# Minibinder replacements against a conjugal transfer protein

The target was a conjugal transfer protein from unclassified Gammaproteobacteria. Its site was an arginine-rich surface spanning helices, a strand and neighbouring loops.

Target sequence: MERLSGDIVLRSDITDLADARQVSRALNRLVKTGKLVKLGYGVYAKLARSEIAGVTYLNEGVLPTMRAALTRLNVRWETSPAEQDYQAGRSTQIPVNPTTKLKDRFRRQLRYRNMELIRE

Starting binder, 67 residues: PEALVAYLKSLSDSQLDVFFAELTRFMDRLAAEVDSAPPEADEFERAFDRLSDFLSEAFEEFFDSQQ

Folding the sequences together gives this model.
Amino acid sequence: MERLSGDIVLRSDITDLADARQVSRALNRLVKTGKLVKLGYGVYAKLARSEIAGVTYLNEGVLPTMRAALTRLNVRWETSPAEQDYQAGRSTQIPVNPTTKLKDRFRRQLRYRNMELIRE
Amino acid sequence: PEALVAYLKSLSDSQLDVFFAELTRFMDRLAAEVDSAPPEADEFERAFDRLSDFLSEAFEEFFDSQQ
């Protein structure tokens, strides 16, 4: 079962449903209305909305969402050594801006607002 | 993006269909080339990201103008 992959929408998921213009129109509308945010070319994430704060956000957080995008794009990846140490209890330091080690070729940027996927 | 929006507004429906199909095909090919580029080719990646963002901005404006 895809744990976080359901939060990712790829343009390629919907190319069978409509022609390129209508796909672009639909994705644009979803971004405009705050239902999706574009992370990179052809890669979108579903947004949740806080009624109290009146803002949208990524329900699972930025880094997990970007890693889910890599999984949806069939890009293998691993957590950083510092993150692994923290998760295993070998360190009490929470990694600041942890990197993601890519195991496949993928050079395009993934970005959410002012945050980029930091890769190793 | 104003020039691209003006251009898009000048196109017929069939011309728009062709434009979006051809652009999608072009951008998909370019993305694959970016992903395969050697690590030292940072500028290619950055240029592609700027192009993608530029197109998204122009398309937002264009579709907003159309209802």

The binder's helix 2 ran from target Arg21 past target Tyr41 to the target's Arg105–Gln109 loop. A short binder loop turned beside target Arg107, and helix 3 ran back toward target Lys32. Below, residues belong to the binder unless marked as the target's.

All structures and effects on binding were computed from a model's assessment of the interface, and none was measured. Each design was made from, and compared with, the parent sequence, meaning the best one up to that point.

## Asp13→Arg and Phe59→His

With Asp13→Arg and Phe59→His, computed binding went down sharply. Asp13 in helix 2 had formed a salt bridge with target Arg21, while Phe59 in helix 3 had only grazed target Asn28. The new design could not be placed reliably, so repulsion between the two arginines remained an inference.

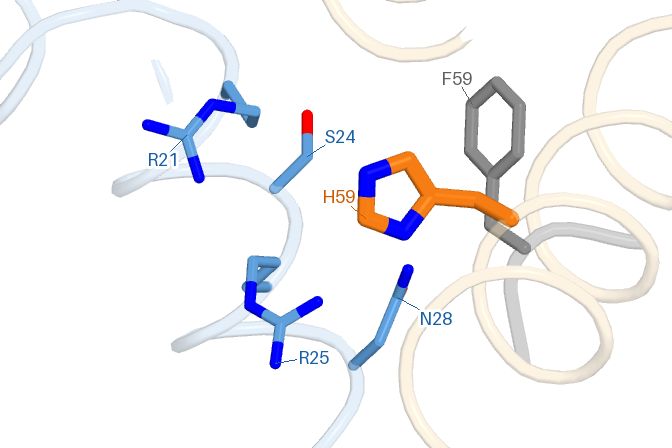
Phe59→His, with the old side chain gray, the new one orange, and target Arg21, Ser24, Arg25 and Asn28 blue. The close-ups each come from a single predicted structure, whose polar contacts are dashed; the text follows the consensus of the predictions, so the two can differ.

## Asp13→Gln and Phe48→Ile

Pairing Asp13→Gln with Phe48→Ile sent computed binding far down. Gln13 offered target Arg21 a hydrogen bond in place of the salt bridge. In helix 3, the smaller Ile48 lost the ring's packing against target Tyr41 and Arg108. Either loss could have been responsible.

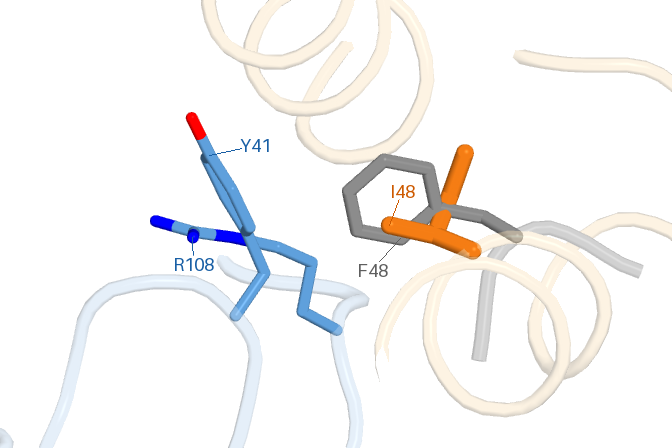
Phe48→Ile beside target Tyr41 and Arg108.

## Phe20→Val and Phe59→Trp

After Phe20→Val and Phe59→Trp, computed binding fell steeply. Phe20 in helix 2 had covered target Ala20, Arg21 and Ser24, and valine no longer reached the serine. Trp59 stayed marginal to the interface. The salt bridges from Asp13 to target Arg21 and from Asp53 to target Lys38 also disappeared.

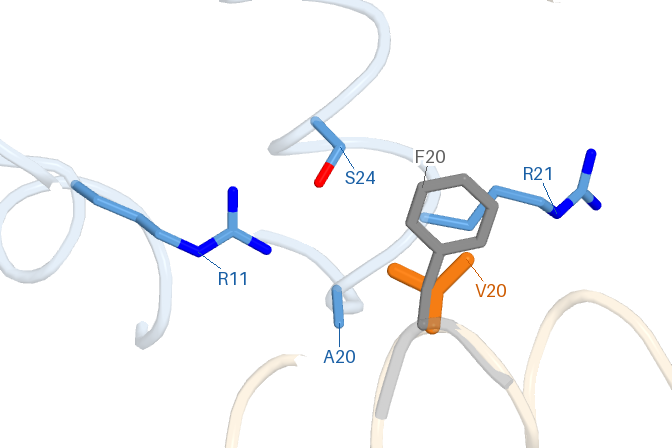
Phe20→Val with target Arg11, Ala20, Arg21 and Ser24.

## Glu45→Leu and Phe63→Glu

The helix 3 replacements Glu45→Leu and Phe63→Glu brought computed binding down a long way. Leu45 still lay against target Arg107 but could not pair with its charge. Glu63 exchanged packing across target Ser24, Arg25 and Asn28 for a salt bridge to that arginine, perhaps a poor substitute for a broad ring. Asp53 lost its bridge to target Lys38.

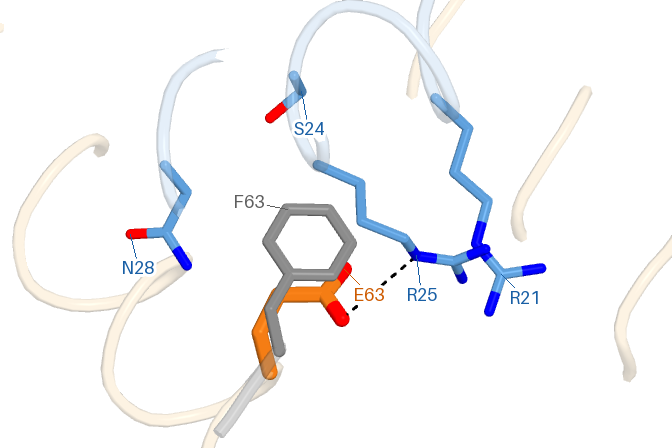
Phe63→Glu near target Ser24, Arg25 and Asn28.

## Ala41→Glu and Asp49→Leu

Ala41→Glu and Asp49→Leu together lowered computed binding. Loop position 41 only brushed target Arg107 before and after. In helix 3, Leu49 rested on target Arg111, whereas aspartate had met target Gln109. Thr24 gained packing with target Arg11, but Asp42 lost its salt bridge to target Arg107.

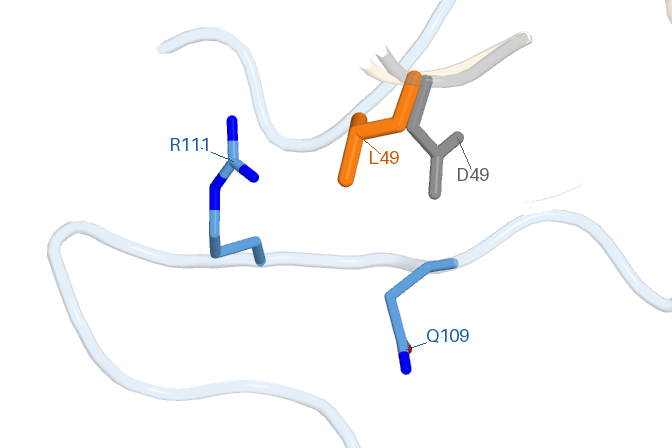
Asp49→Leu with target Gln109 and Arg111.

## Phe20→Trp and Val34→Gln

For Phe20→Trp with Val34→Gln, computed binding went down markedly. Tryptophan kept the old ring's contacts and added a hydrogen bond to target Ser24. Near the end of helix 2, Gln34 gave up valine's packing against target Arg107 and Arg108, and residues 35, 37 and 38 lost hydrogen bonds to target Arg107. That suggested trouble around position 34, though neither replacement was tested alone.

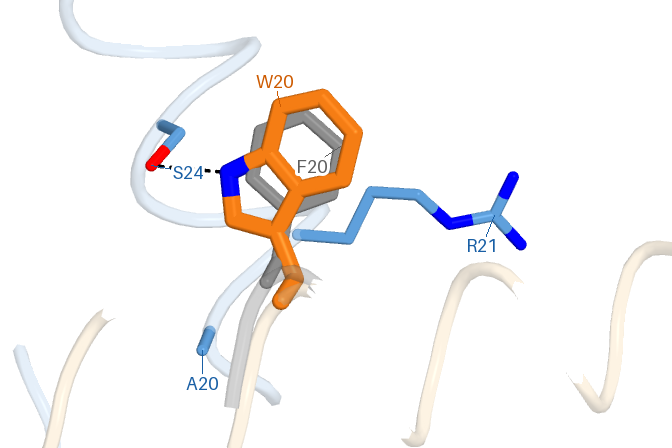
Phe20→Trp beside target Ala20, Arg21 and Ser24.

## Ala37→Ser and Glu45→Gln

With Ala37→Ser and Glu45→Gln, computed binding went up, and this design became the parent sequence. In the loop, Ser37 hydrogen-bonded to target Arg107, which alanine had bonded through its backbone. Gln45 stayed against the same arginine without the salt bridge. Neutral polar partners may have sufficed because Asp42 still supplied a negative charge.

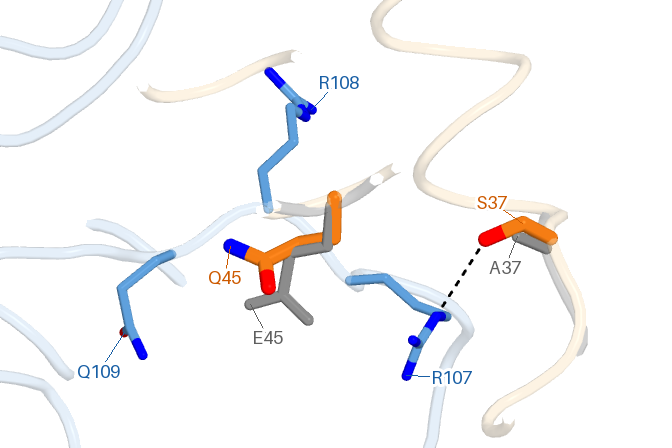
Glu45→Gln and Ala37→Ser with target Arg107, Arg108 and Gln109.

## Pro38→Tyr and Pro39→Trp

The loop replacements Pro38→Tyr and Pro39→Trp moved computed binding down. Both prolines had made backbone hydrogen bonds to target Arg107, and neither aromatic residue found a firm contact. Ser37 and Asp42 lost their bonds to that arginine too, despite new packing nearby. The rigid prolines had probably helped shape the loop.

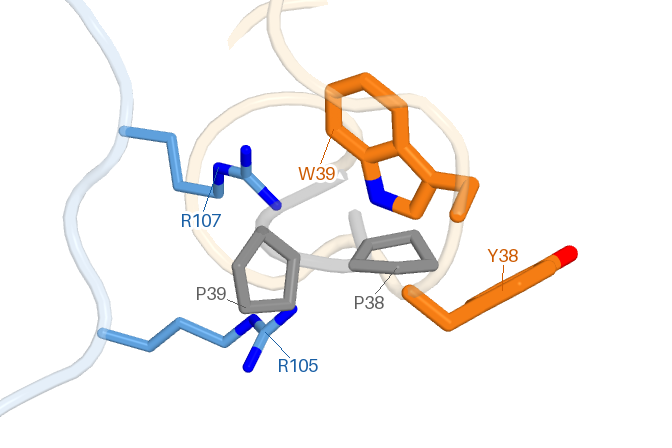
Pro38→Tyr and Pro39→Trp near target Arg105 and Arg107.

## Ala6→Arg and Asp49→Glu

Ala6→Arg and Asp49→Glu together raised computed binding, and both joined the parent sequence. Position 6 in helix 1 had no lasting target contact either way. Asp49 had only skimmed target Gln109 in the preceding parent sequence; glutamate, one carbon longer, packed against it and hydrogen-bonded to its backbone. That reach plausibly helped, even as Ser52 and Asp53 lost their bonds to target Lys38, but Arg6 may have contributed indirectly.

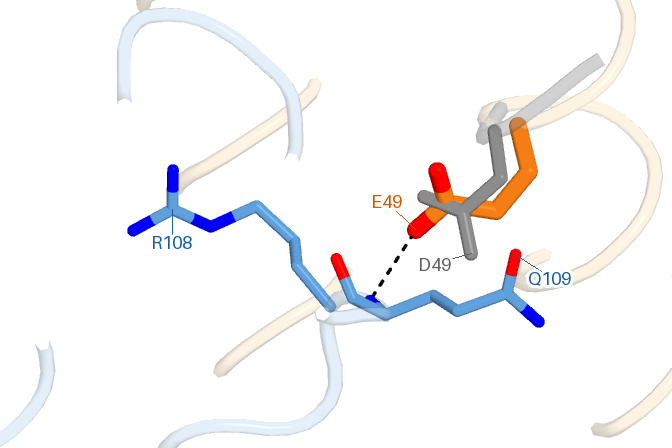
Asp49→Glu beside target Arg108 and Gln109.

## Leu23→Arg and Arg50→Glu

After Leu23→Arg in helix 2 and Arg50→Glu in helix 3, computed binding dropped sharply. Neither original residue had steadily touched the target, and no dependable complex emerged, so contacts did not explain the result. One possibility was that the new charges disturbed the binder's own fold.

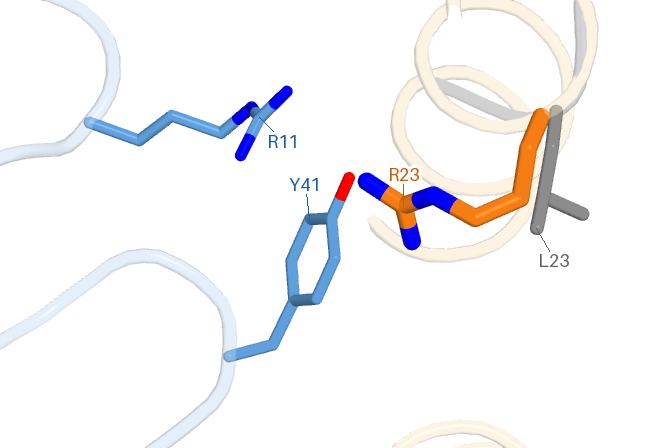
Leu23→Arg overlaid on the parent sequence's pose, with target Arg11 and Tyr41.

## Thr24→Asp and Asp64→Glu

Combining Thr24→Asp with Asp64→Glu took computed binding down. In helix 2, Asp24 turned a hydrogen bond with target Arg11 into a salt bridge and touched target Ala20. In helix 3, Glu64 lost aspartate's packing and salt bridge with target Lys32, and Gln45 slipped off target Arg107. The new charge pair apparently did not offset these losses.

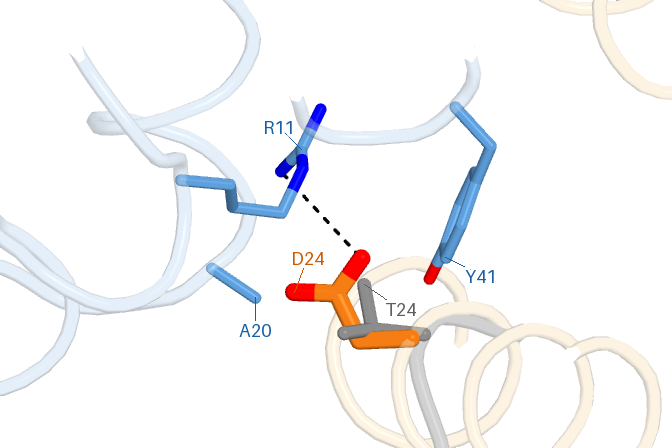
Thr24→Asp with target Arg11, Ala20 and Tyr41.

## Asp35→Gln and Ser52→Gln

Asp35→Gln and Ser52→Gln produced a large fall in computed binding. Asp35, late in helix 2, had hydrogen-bonded to the backbone of target Arg107 and Arg108 and paired with the latter's charge. Ser52 had hardly met the target. The model found no convincing placement, so disruption at position 35 was only the likelier explanation.

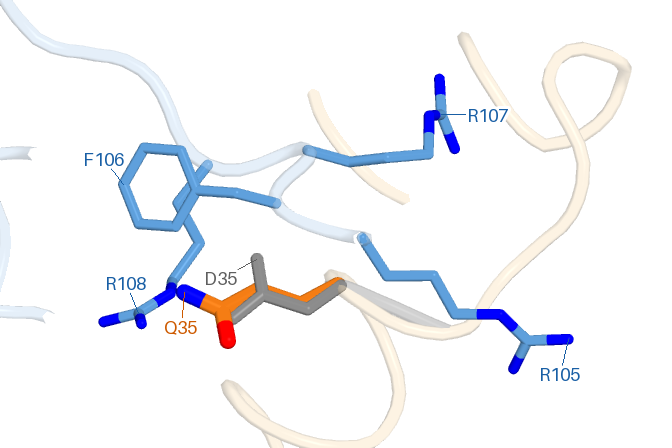
Asp35→Gln overlaid on the parent sequence's pose, with target Arg105 through Arg108.

## Asp35→Asn and Ala41→Val

With Asp35→Asn and Ala41→Val, computed binding went down. Asparagine, similar in size to aspartate, kept the packing and backbone hydrogen bonds but lost the salt bridge to target Arg108. Val41 remained peripheral, while Ser52 and Asp53 regained bonds to target Lys38. The missing charge seemed the likeliest cost.

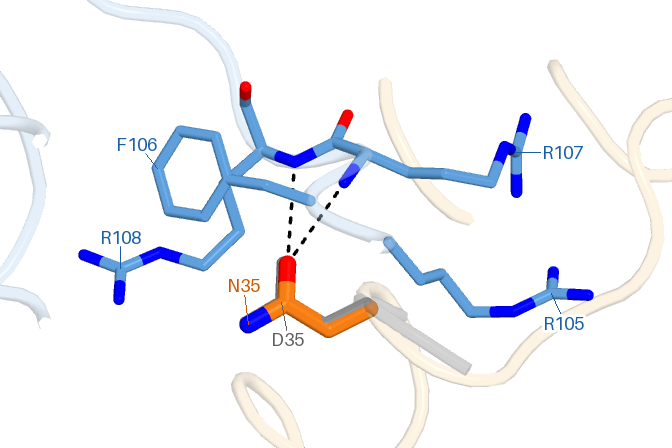
Asp35→Asn beside target Phe106, Arg107 and Arg108.

## Glu49→Leu and Ser52→Gly

Glu49→Leu plus Ser52→Gly lowered computed binding. Leucine again settled against target Arg111, giving up the hydrogen bond to target Gln109. Gly52 made little contact and may have loosened helix 3. Ser37 and Pro38 also lost their bonds to target Arg107.

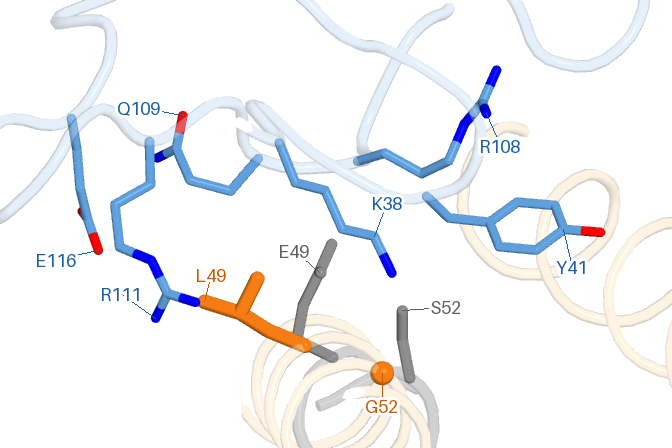
Glu49→Leu and Ser52→Gly with target Lys38, Tyr41, Gln109 and Arg111.

## Asp13→Val and Glu49→Ile

When Asp13→Val accompanied Glu49→Ile, computed binding went far down. These nonpolar side chains could form neither the salt bridge to target Arg21 nor the hydrogen bond to target Gln109, and they scarcely reached the surface. New hydrogen bonds from Ser37 and Gln45 to the target loop evidently did not compensate.

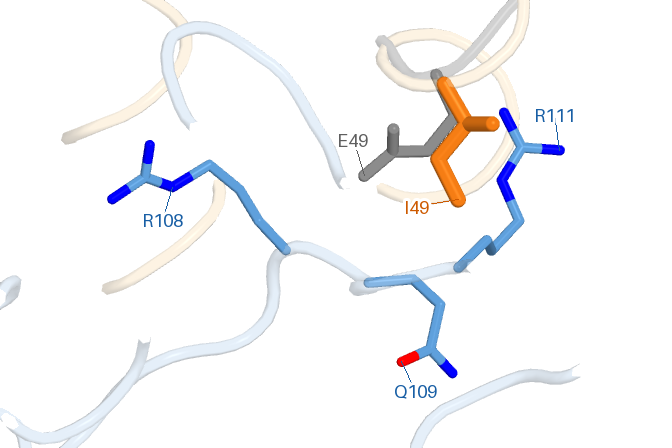
Glu49→Ile near target Arg108, Gln109 and Arg111.

## Leu16→Tyr and Phe20→Glu

The helix 2 replacements Leu16→Tyr and Phe20→Glu drove computed binding down steeply. Tyr16 lay against target Arg21 as leucine had. Glu20 gained a salt bridge to target Arg11 and a hydrogen bond to target Ser24, but stopped covering target Arg21. Among other shifts, Thr24 lost its hydrogen bond to target Arg11. As at position 63, charge seemed unable to replace aromatic packing.

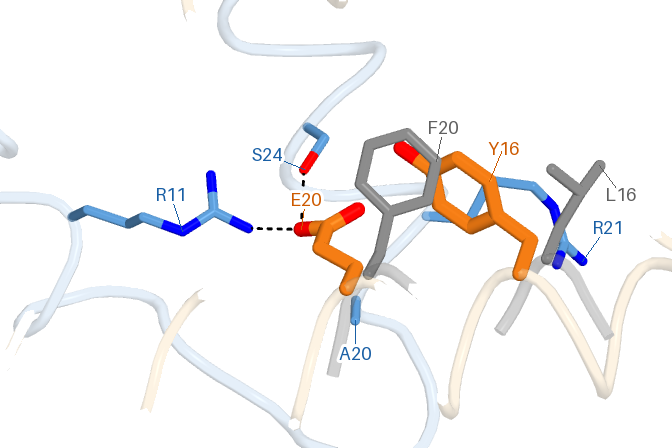
Phe20→Glu and Leu16→Tyr with target Arg11, Ala20, Arg21 and Ser24.

## The resulting design

The best design carried Ala6→Arg, Ala37→Ser, Glu45→Gln and Asp49→Glu. Its computed binding was up from the start, and its interface was predicted with confidence.

Final sequence: PEALVRYLKSLSDSQLDVFFAELTRFMDRLAAEVDSSPPEADEFQRAFERLSDFLSEAFEEFFDSQQ

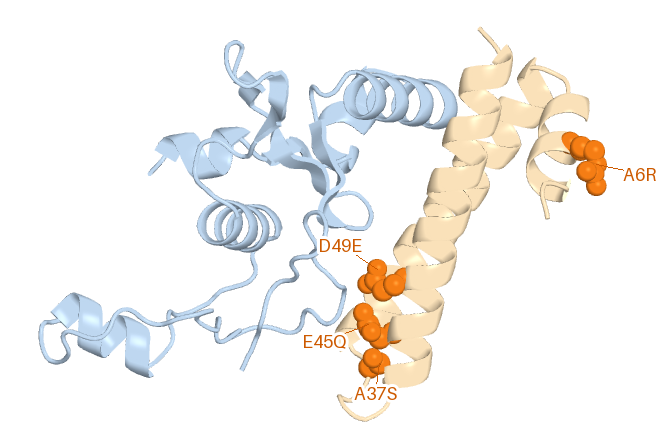
The final complex, with the target pale blue, the binder pale orange and side chains changed from the start as orange spheres.

## What the predictions favored

Because replacements came in pairs, preferences at single positions were inferences. The predictions favored well-placed acids on this basic surface: Asp13 at target Arg21, Asp35 at target Arg108, Asp42 at target Arg107 and Asp64 at target Lys32. Length appeared to matter, with short aspartate suiting positions 35 and 64 and longer glutamate at 49 reaching the backbone of target Gln109.

They also favored aromatic packing, with Phe20 and Phe63 on the target's helical face and Phe48 against target Tyr41 and Arg108. Around target Arg107, the preferred arrangement combined nonpolar Val34, small polar Ser37, prolines at 38 and 39, and neutral Gln45.

The predictions argued against trading those phenylalanines for acids or smaller side chains, removing the charge at 13 or 35, making position 49 hydrophobic, or replacing the loop prolines with bulky rings.